# Changing a nanobody side chain by side chain against a DUF4143 protein

The target is a bacterial DUF4143 domain-containing protein, of which this sequence may represent a single domain.

Target sequence: MVNFILENAEGKVVGIEVKASSTVTGRDFKGLHALSEAIGKRFHRGIVLYTGTENIPFGKYLHALPVSYLWTYGTKKQNRK

The binder is a nanobody, numbered sequentially along its chain rather than by an antibody scheme.

Starting nanobody: QVQLQESGGGLVQPGGSLRLSCTASESRLGIFNIGWYRQISGKERELVARIITVFNRIDYSDSVKGRFTITRDNTKNTVYLQMNSLKRGDTAVYYCNALEFADGKFNDIWGQGTQVTVSS

In silico complex, binder last:
């Protein structure tokens, strides 16, 4: 079941599932496939956010992405830009 | 390819207020985070406030809690930072930052920055 939706002004949709596991398989995309079938052309991308470390494609429009990226981008402990 | 444009900076007295705006140019779909960082002269860039859009969660740095408020207007692709009770220590260049997923990857997008100066 898709946990979250991002939608733009044109009605295009990114579906997002969250999985508390460092592993992901094609079965983790069932809900995103169902969303894609339900909304057709409005479906833009499907994302599973998980606890692993790799960006893993599961098709042209489907990816597994590390959930940690949401907190780590923009916060690098680096000297001044 | 998204571009971020900040506005609203300027000179203000201690205790005053400013409202910063950050407008995304194009790729409104796939913005996972959007927020504000600042660089105080001679210091490293630091988080001020961010919206984790996926979870509708807002993080503030301790130094601005209760004084600054981040909001967004999805109809305008714009995020605002309302800065109240400004202090001299808030003087910095304020940068808009976004985390965008596009072309199979996350992209870390930065605006050019807007100067905020708090001085009497």
């Amino acid at each position: 079941m898709v946990n979250f939706i991002l939608e733009n002004a044109e009605g295009k949709v990114v579906g997002i599932e969250v999985k508390a596991s460092s592993t992901v398989t094609g079965r983790d995309f069932k809900g995103l496939h169902a969303l894609s079938e339900a909304i057709g052309k409005r479906f833009h991308r499907g994302i599973v956010l998980y606890t692993g470390t790799e960006n893993i494609p599961f098709g042209k429009y489907l990816h597994a992405l590390p959930v940690s990226y949401l907190w780590t981008y923009g916060t690098k402990k680096q000297n001044r830009k | 390819q998204v571009q971020l444009q900040e506005s609203g900076g300027g000179l203000v007295q201690p205790g005053g207020s400013l409202r910063l705006s950050c407008t995304a140019s194009e790729s409104r779909l796939g913005i996972f985070n959007i927020g504000w960082y600042r660089q105080i002269s001679g210091k490293e860039r630091e988080l001020v406030a961010r919206i984790i859009t996926v979870f509708n969660r807002i993080d503030y740095s301790d130094s601005v809690k209760g004084r600054f408020t981040i909001t967004r207007d999805n109809t305008k692709n714009t995020v605002y930072l309302q800065m109240n009770s400004l202090k001299r220590g808030d003087t910095a260049v304020y940068y808009c930052n976004a985390l965008e997923f596009a072309d199979g990857k996350f992209n870390d997008i930065w605006g050019q920055g807007t100067q905020v100066t708090v001085s009497s």

The site on the target combines strand residues such as F4, I16, I47 and L65, a helix bearing L70 and W71, and a loop containing Y73 and G74. All structures and binding effects here come from computer models, not measurements. Each round changes the parent, meaning the best design so far.

## Round 1: F55I

Replacing F55 in the binder's CDR2 with isoleucine weakens predicted binding. The parent's ring lies against target F4, V18, V67, L70 and W71, while the variant cannot be placed reliably. Isoleucine is also hydrophobic, but probably too short to span this patch. F55 stays.

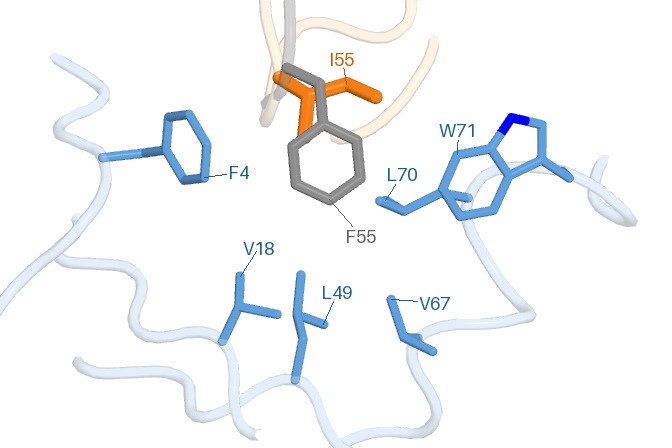
F55I near target F4, V18, V67, L70 and W71, with the old side chain gray, the new one orange and target residues blue. The close-ups each come from a single predicted structure, whose polar contacts are dashed; some don't hold up in repeat predictions, and the text doesn't count them.

## Round 2: N33Q

With N33Q in CDR1, predicted binding is weaker. N33 rests against target L70 and hydrogen-bonds to its backbone. Glutamine carries the same amide one carbon farther out and may overshoot that partner, though the variant's position is too uncertain to tell. The change is dropped.

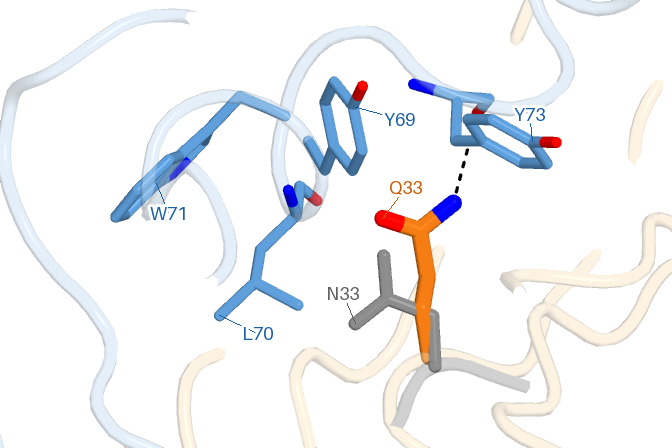
N33Q beside target Y69, L70, W71 and Y73.

## Round 3: I52W

Tryptophan in place of CDR2 residue I52 makes predicted binding much weaker. Isoleucine sits against L70 and W71 of the target helix, where a double ring probably lacks room. No dependable model of the complex emerges, and I52 is kept.

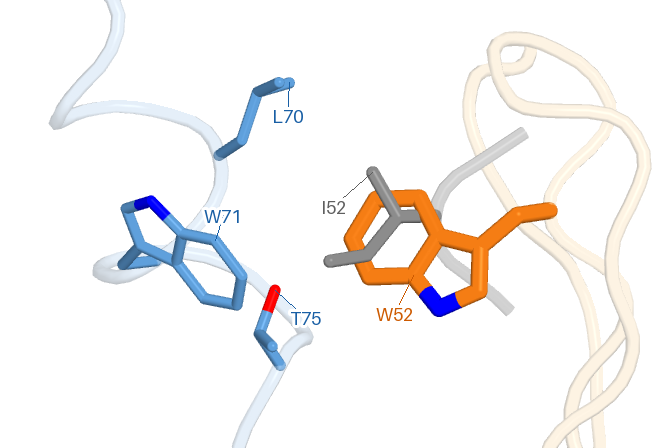
I52W with target L70, W71 and T75.

## Round 4: L99F

Predicted binding weakens when L99 in CDR3 becomes phenylalanine. Leucine contacts target L70 and Y73, and the variant has no convincing placement. A larger, flat side chain may fit this spot poorly despite being hydrophobic. The parent stands.

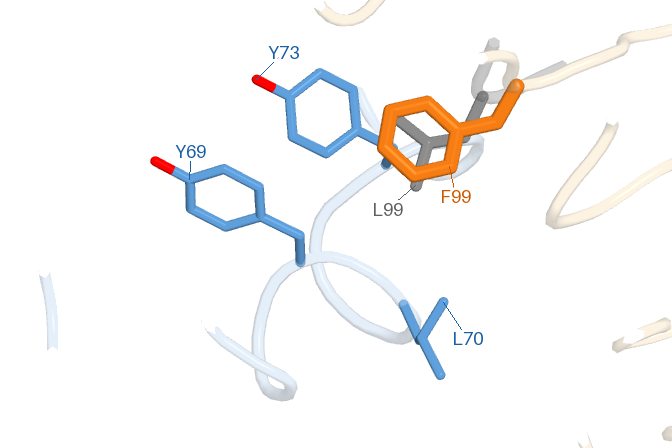
L99F among target Y69, L70 and Y73.

## Round 5: F101K

The CDR3 change F101K gives far weaker predicted binding. F101 covers I47, H63 and L65 on the target's strands. Lysine would put a charge on this largely nonpolar surface, where giving up its surrounding water is likely costly. Its actual contacts are unresolved, and the change is discarded.

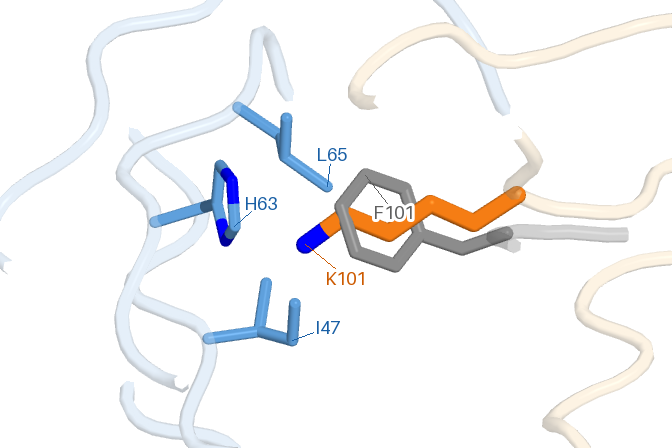
F101K, overlaid on the parent's pose, with target I47, H63 and L65.

## Round 6: N97W

Changing N97 in CDR3 to tryptophan makes predicted binding much stronger. Asparagine only grazes target Y73 and G74, whereas tryptophan packs against both. Its broad ring plausibly fills spare space, helped by glycine leaving the target backbone exposed.

Elsewhere, binder D108 gains a hydrogen bond to the G74 backbone and binder V54 reaches target L49. The binder's N33 and F55 lose packing against target L70 and F4, respectively. The W97 design becomes the parent.

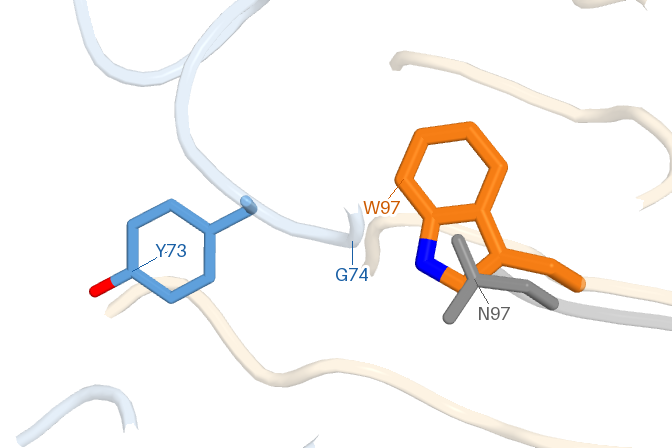
N97W next to target Y73 and G74.

## Round 7: F106L

F106L, also in CDR3, leaves predicted binding about the same. Leucine keeps the ring's contacts with target L65, Y69 and Y73 but loses L70, while binder D108 gains a salt bridge to target R80. An aromatic ring seems unnecessary here, but without a clear gain the parent retains F106.

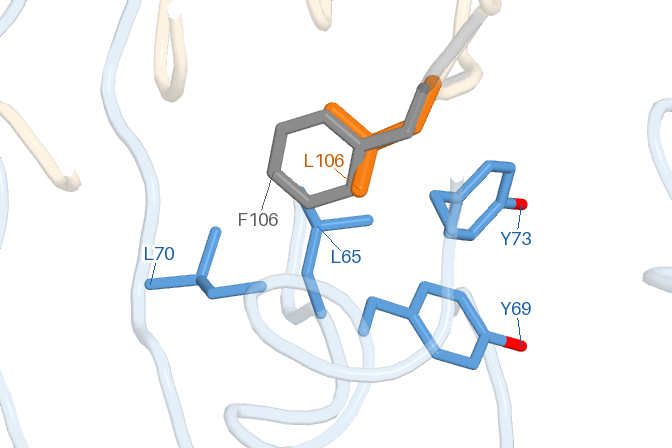
F106L with target L65, Y69, L70 and Y73.

## Round 8: R28L

Leucine at R28 in CDR1 yields weaker predicted binding. Neither side chain touches the target consistently. Binder F55 regains target F4 and binder V54 loses target L49, but these shifts offer no clear explanation. R28 remains.

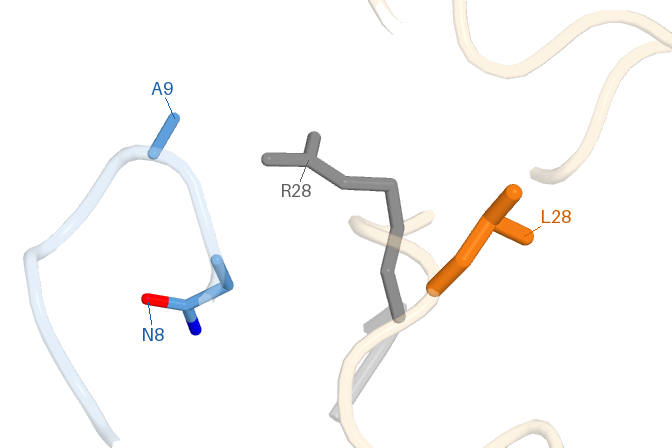
R28L near target N8 and A9.

## Round 9: L99W

Predicted binding is much weaker with L99W. Leucine's packing against target L70 and Y73 gives way to a complex that cannot be modelled with confidence. Tryptophan is bulkier than phenylalanine and fares worse against its parent, which suggests limited room. L99 is retained.

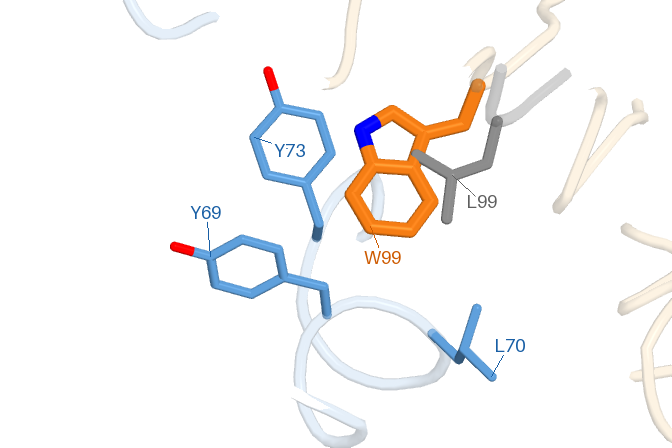
L99W beside target Y69, L70 and Y73.

## Round 10: F106M

Methionine at binder position 106 strengthens predicted binding. It keeps phenylalanine's packing on target Y69 and Y73, gives up L65 and L70, and hydrogen-bonds to Y73 through its own backbone. Binder F55 regains target F4, although binder F32 loses target L6 and binder R50 loses its hydrogen bond to the target W71 backbone.

A flexible, unbranched chain may settle against the tyrosines more easily than phenylalanine or leucine. M106 joins W97 in the parent.

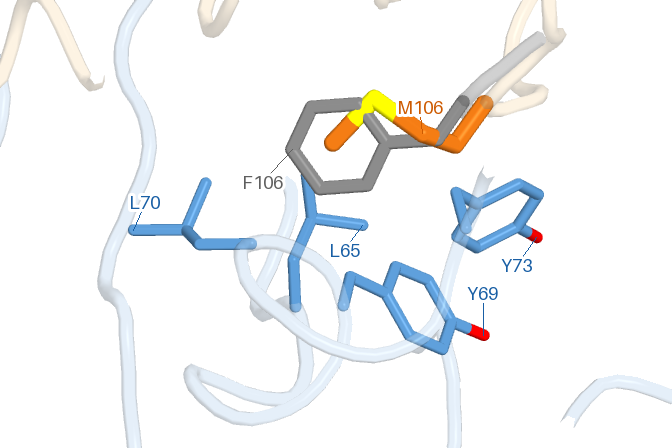
F106M among target L65, Y69, L70 and Y73.

## Round 11: F55I

On this parent, F55I makes predicted binding far weaker. Phenylalanine spans target F4, V18, V67, L70 and W71, but isoleucine merely brushes W71. Binder L29 picks up target V13, evidently too little to compensate. The lost packing supports the reading from round 1 that isoleucine lacks reach, and F55 stays.

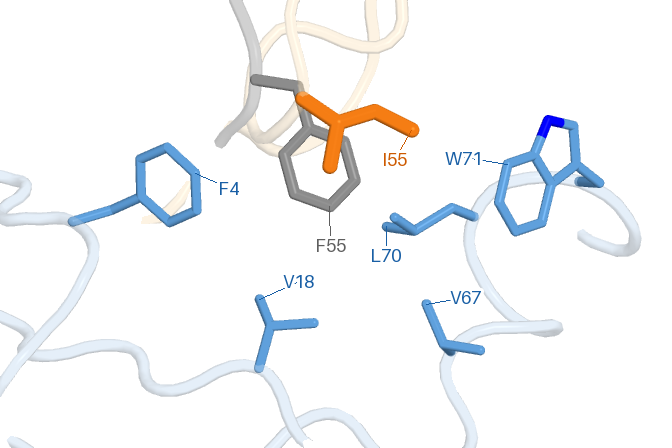
F55I with target F4, V18, V67, L70 and W71.

## Round 12: T53R

The CDR2 change T53R produces stronger predicted binding. Threonine has only glancing contact with target L6, and arginine is similarly marginal against F4 and L6. Binder L29 gains target V13, while binder F55 loses F4. These small shifts do not explain the gain. R53 is carried forward with W97 and M106.

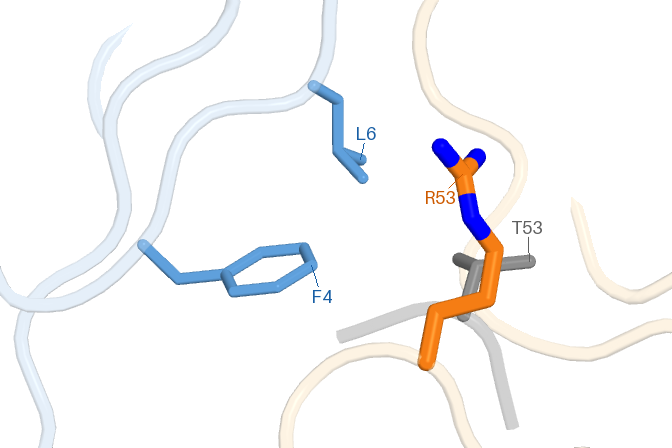
T53R near target F4 and L6.

## Round 13: F32I

Predicted binding is weaker after F32I in CDR1. The ring packs against target I16, I47, L49 and L70, bridging strands and helix, whereas isoleucine just skims I47 and L70. The smaller side chain probably leaves this hydrophobic space underfilled. Binder M106 gains target L65, but binder S27 loses its hydrogen bond to the target A9 backbone. F32 is kept.

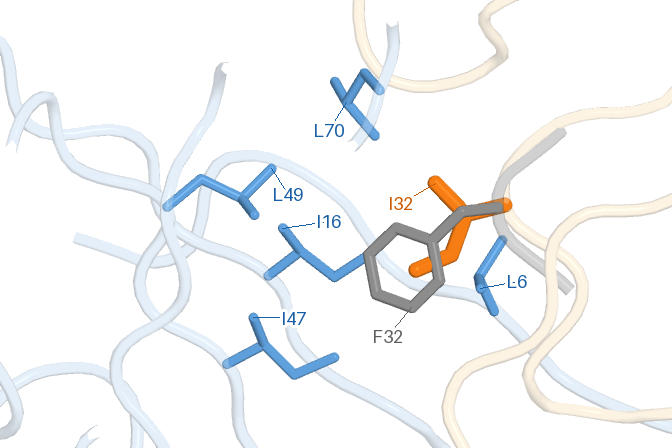
F32I with target L6, I16, I47, L49 and L70.

## Round 14: M106L

Exchanging binder M106 for leucine weakens predicted binding, in keeping with rounds 7 and 10. Leucine retains target Y69 and Y73 and adds L65. Binder R50 recovers its hydrogen bond to the target W71 backbone, while binder S27 loses its bond to target A9. Touching more residues does not ensure a better fit, and methionine's flexibility may matter more. M106 stays.

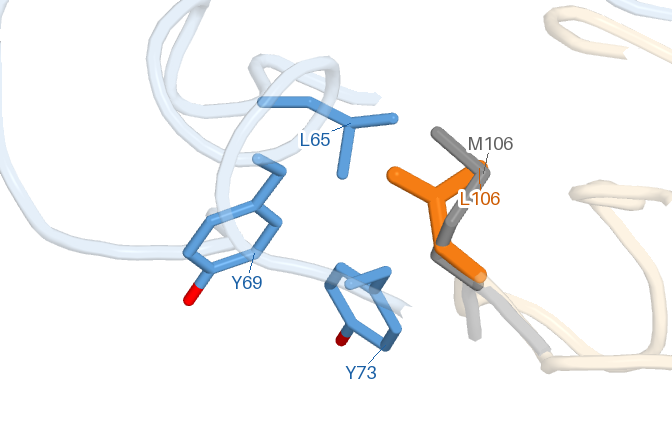
M106L beside target L65, Y69 and Y73.

## Round 15: F55L

F55L results in weaker predicted binding. Leucine holds on to target L70 and W71 but misses V18 and V67, which the ring reaches. Neighbouring binder V54 also loses target L49. Like isoleucine, leucine appears too small for the whole patch, so the parent is unchanged.

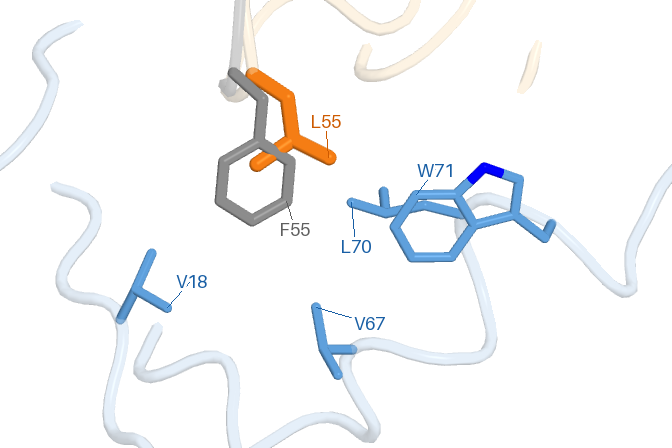
F55L among target V18, V67, L70 and W71.

## Round 16: L99V

Shortening binder L99 to valine makes predicted binding much weaker. Valine still meets target Y73 but no longer reaches L70. Binder R53 and V54 gain packing on target L6 and L70, respectively, while binder S27 and D59 lose hydrogen bonds to target A9 and W71. Since both larger rings also weaken predicted binding, this position seems to need leucine's size, and L99 remains.

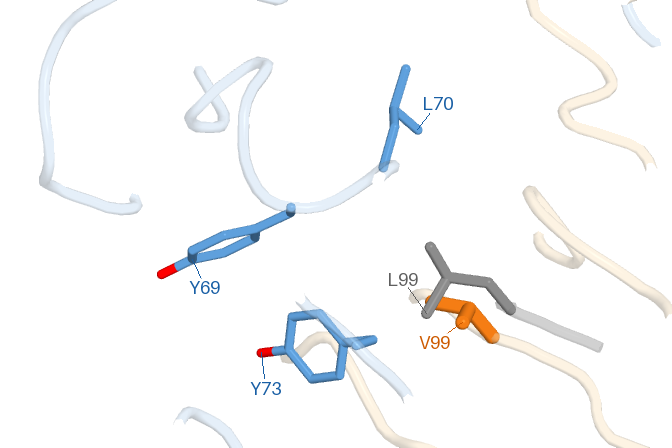
L99V with target Y69, L70 and Y73.

## Round 17: R53I

With isoleucine replacing binder R53, predicted binding is essentially unchanged. Arginine grazes target F4 and L6, and isoleucine only L6. Binder F55 regains F4 as binder V54 loses target L49. Because an uncharged residue does about as well, the gain in round 12 probably does not depend on charge. The parent keeps R53.

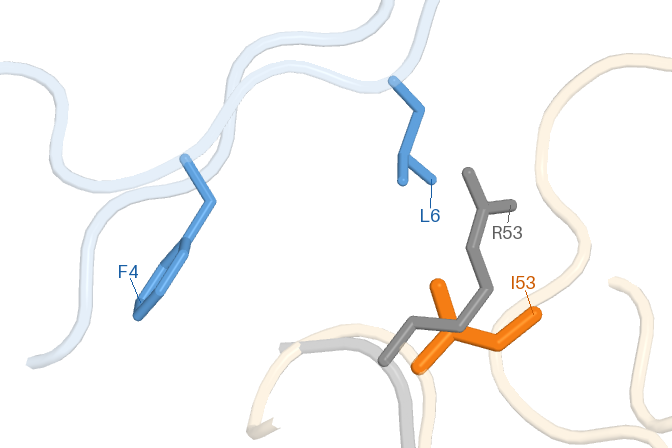
R53I near target F4 and L6.

## Round 18: D108W

Predicted binding becomes far weaker with D108W in CDR3. Aspartate packs on target Y73 and hydrogen-bonds to the G74 backbone. Tryptophan lies against T72, Y73 and G74 but forfeits that bond.

Binder R53 and F55 gain packing on target L6 and F4, yet binder S27, L29 and Y37 lose contacts with target A9, V13 and G74, respectively. The lost hydrogen bond and a bulky ring disturbing the fit could both contribute. D108 is retained.

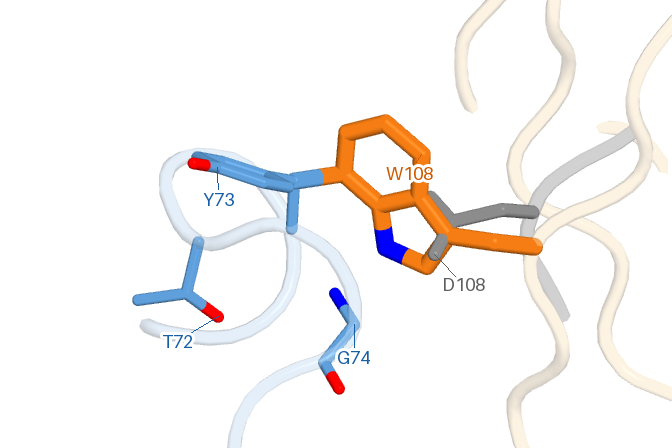
D108W beside target T72, Y73 and G74.

## The design with T53R, N97W and F106M

The best design overall comes from round 12. Its predicted binding is much stronger than that of the starting nanobody, and its interface is modelled with confidence.

Final nanobody: QVQLQESGGGLVQPGGSLRLSCTASESRLGIFNIGWYRQISGKERELVARIIRVFNRIDYSDSVKGRFTITRDNTKNTVYLQMNSLKRGDTAVYYCWALEFADGKMNDIWGQGTQVTVSS

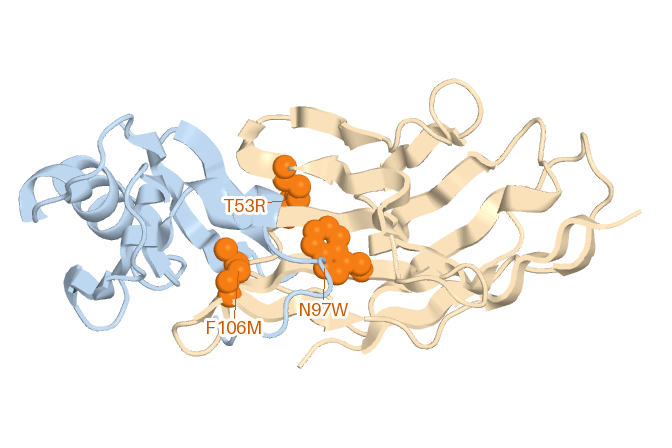
The whole final complex, with the target pale blue, the binder pale orange and the side chains that differ from the start as orange spheres.

## What this target wants from a binder

The predictions favor hydrophobic side chains matched in size to each patch. Phenylalanine suits binder positions 32 and 55, which bridge the target's strands and helix, and position 101, over target I47, H63 and L65. Around target L70 the fit appears tight, favoring binder I52, L99 and the short amide of N33. Binder L29 and V54 also pack against the strands, though neither was varied.

Around target Y73 and G74, the predictions favor a broad tryptophan at binder position 97, a flexible methionine at 106 and a hydrogen-bonding aspartate at 108. Away from close contact, they prefer arginine to leucine at 28, and arginine or isoleucine at 53, for reasons that remain unclear.

The changes to avoid, according to the models, are smaller aliphatic side chains at 32 or 55, lysine at 101, a longer amide at 33, tryptophan at 52 or 108, and either enlarging or shortening L99. Added bulk is predicted to pay off at 97, where the original side chain only grazes the target, but not where a close fit already exists.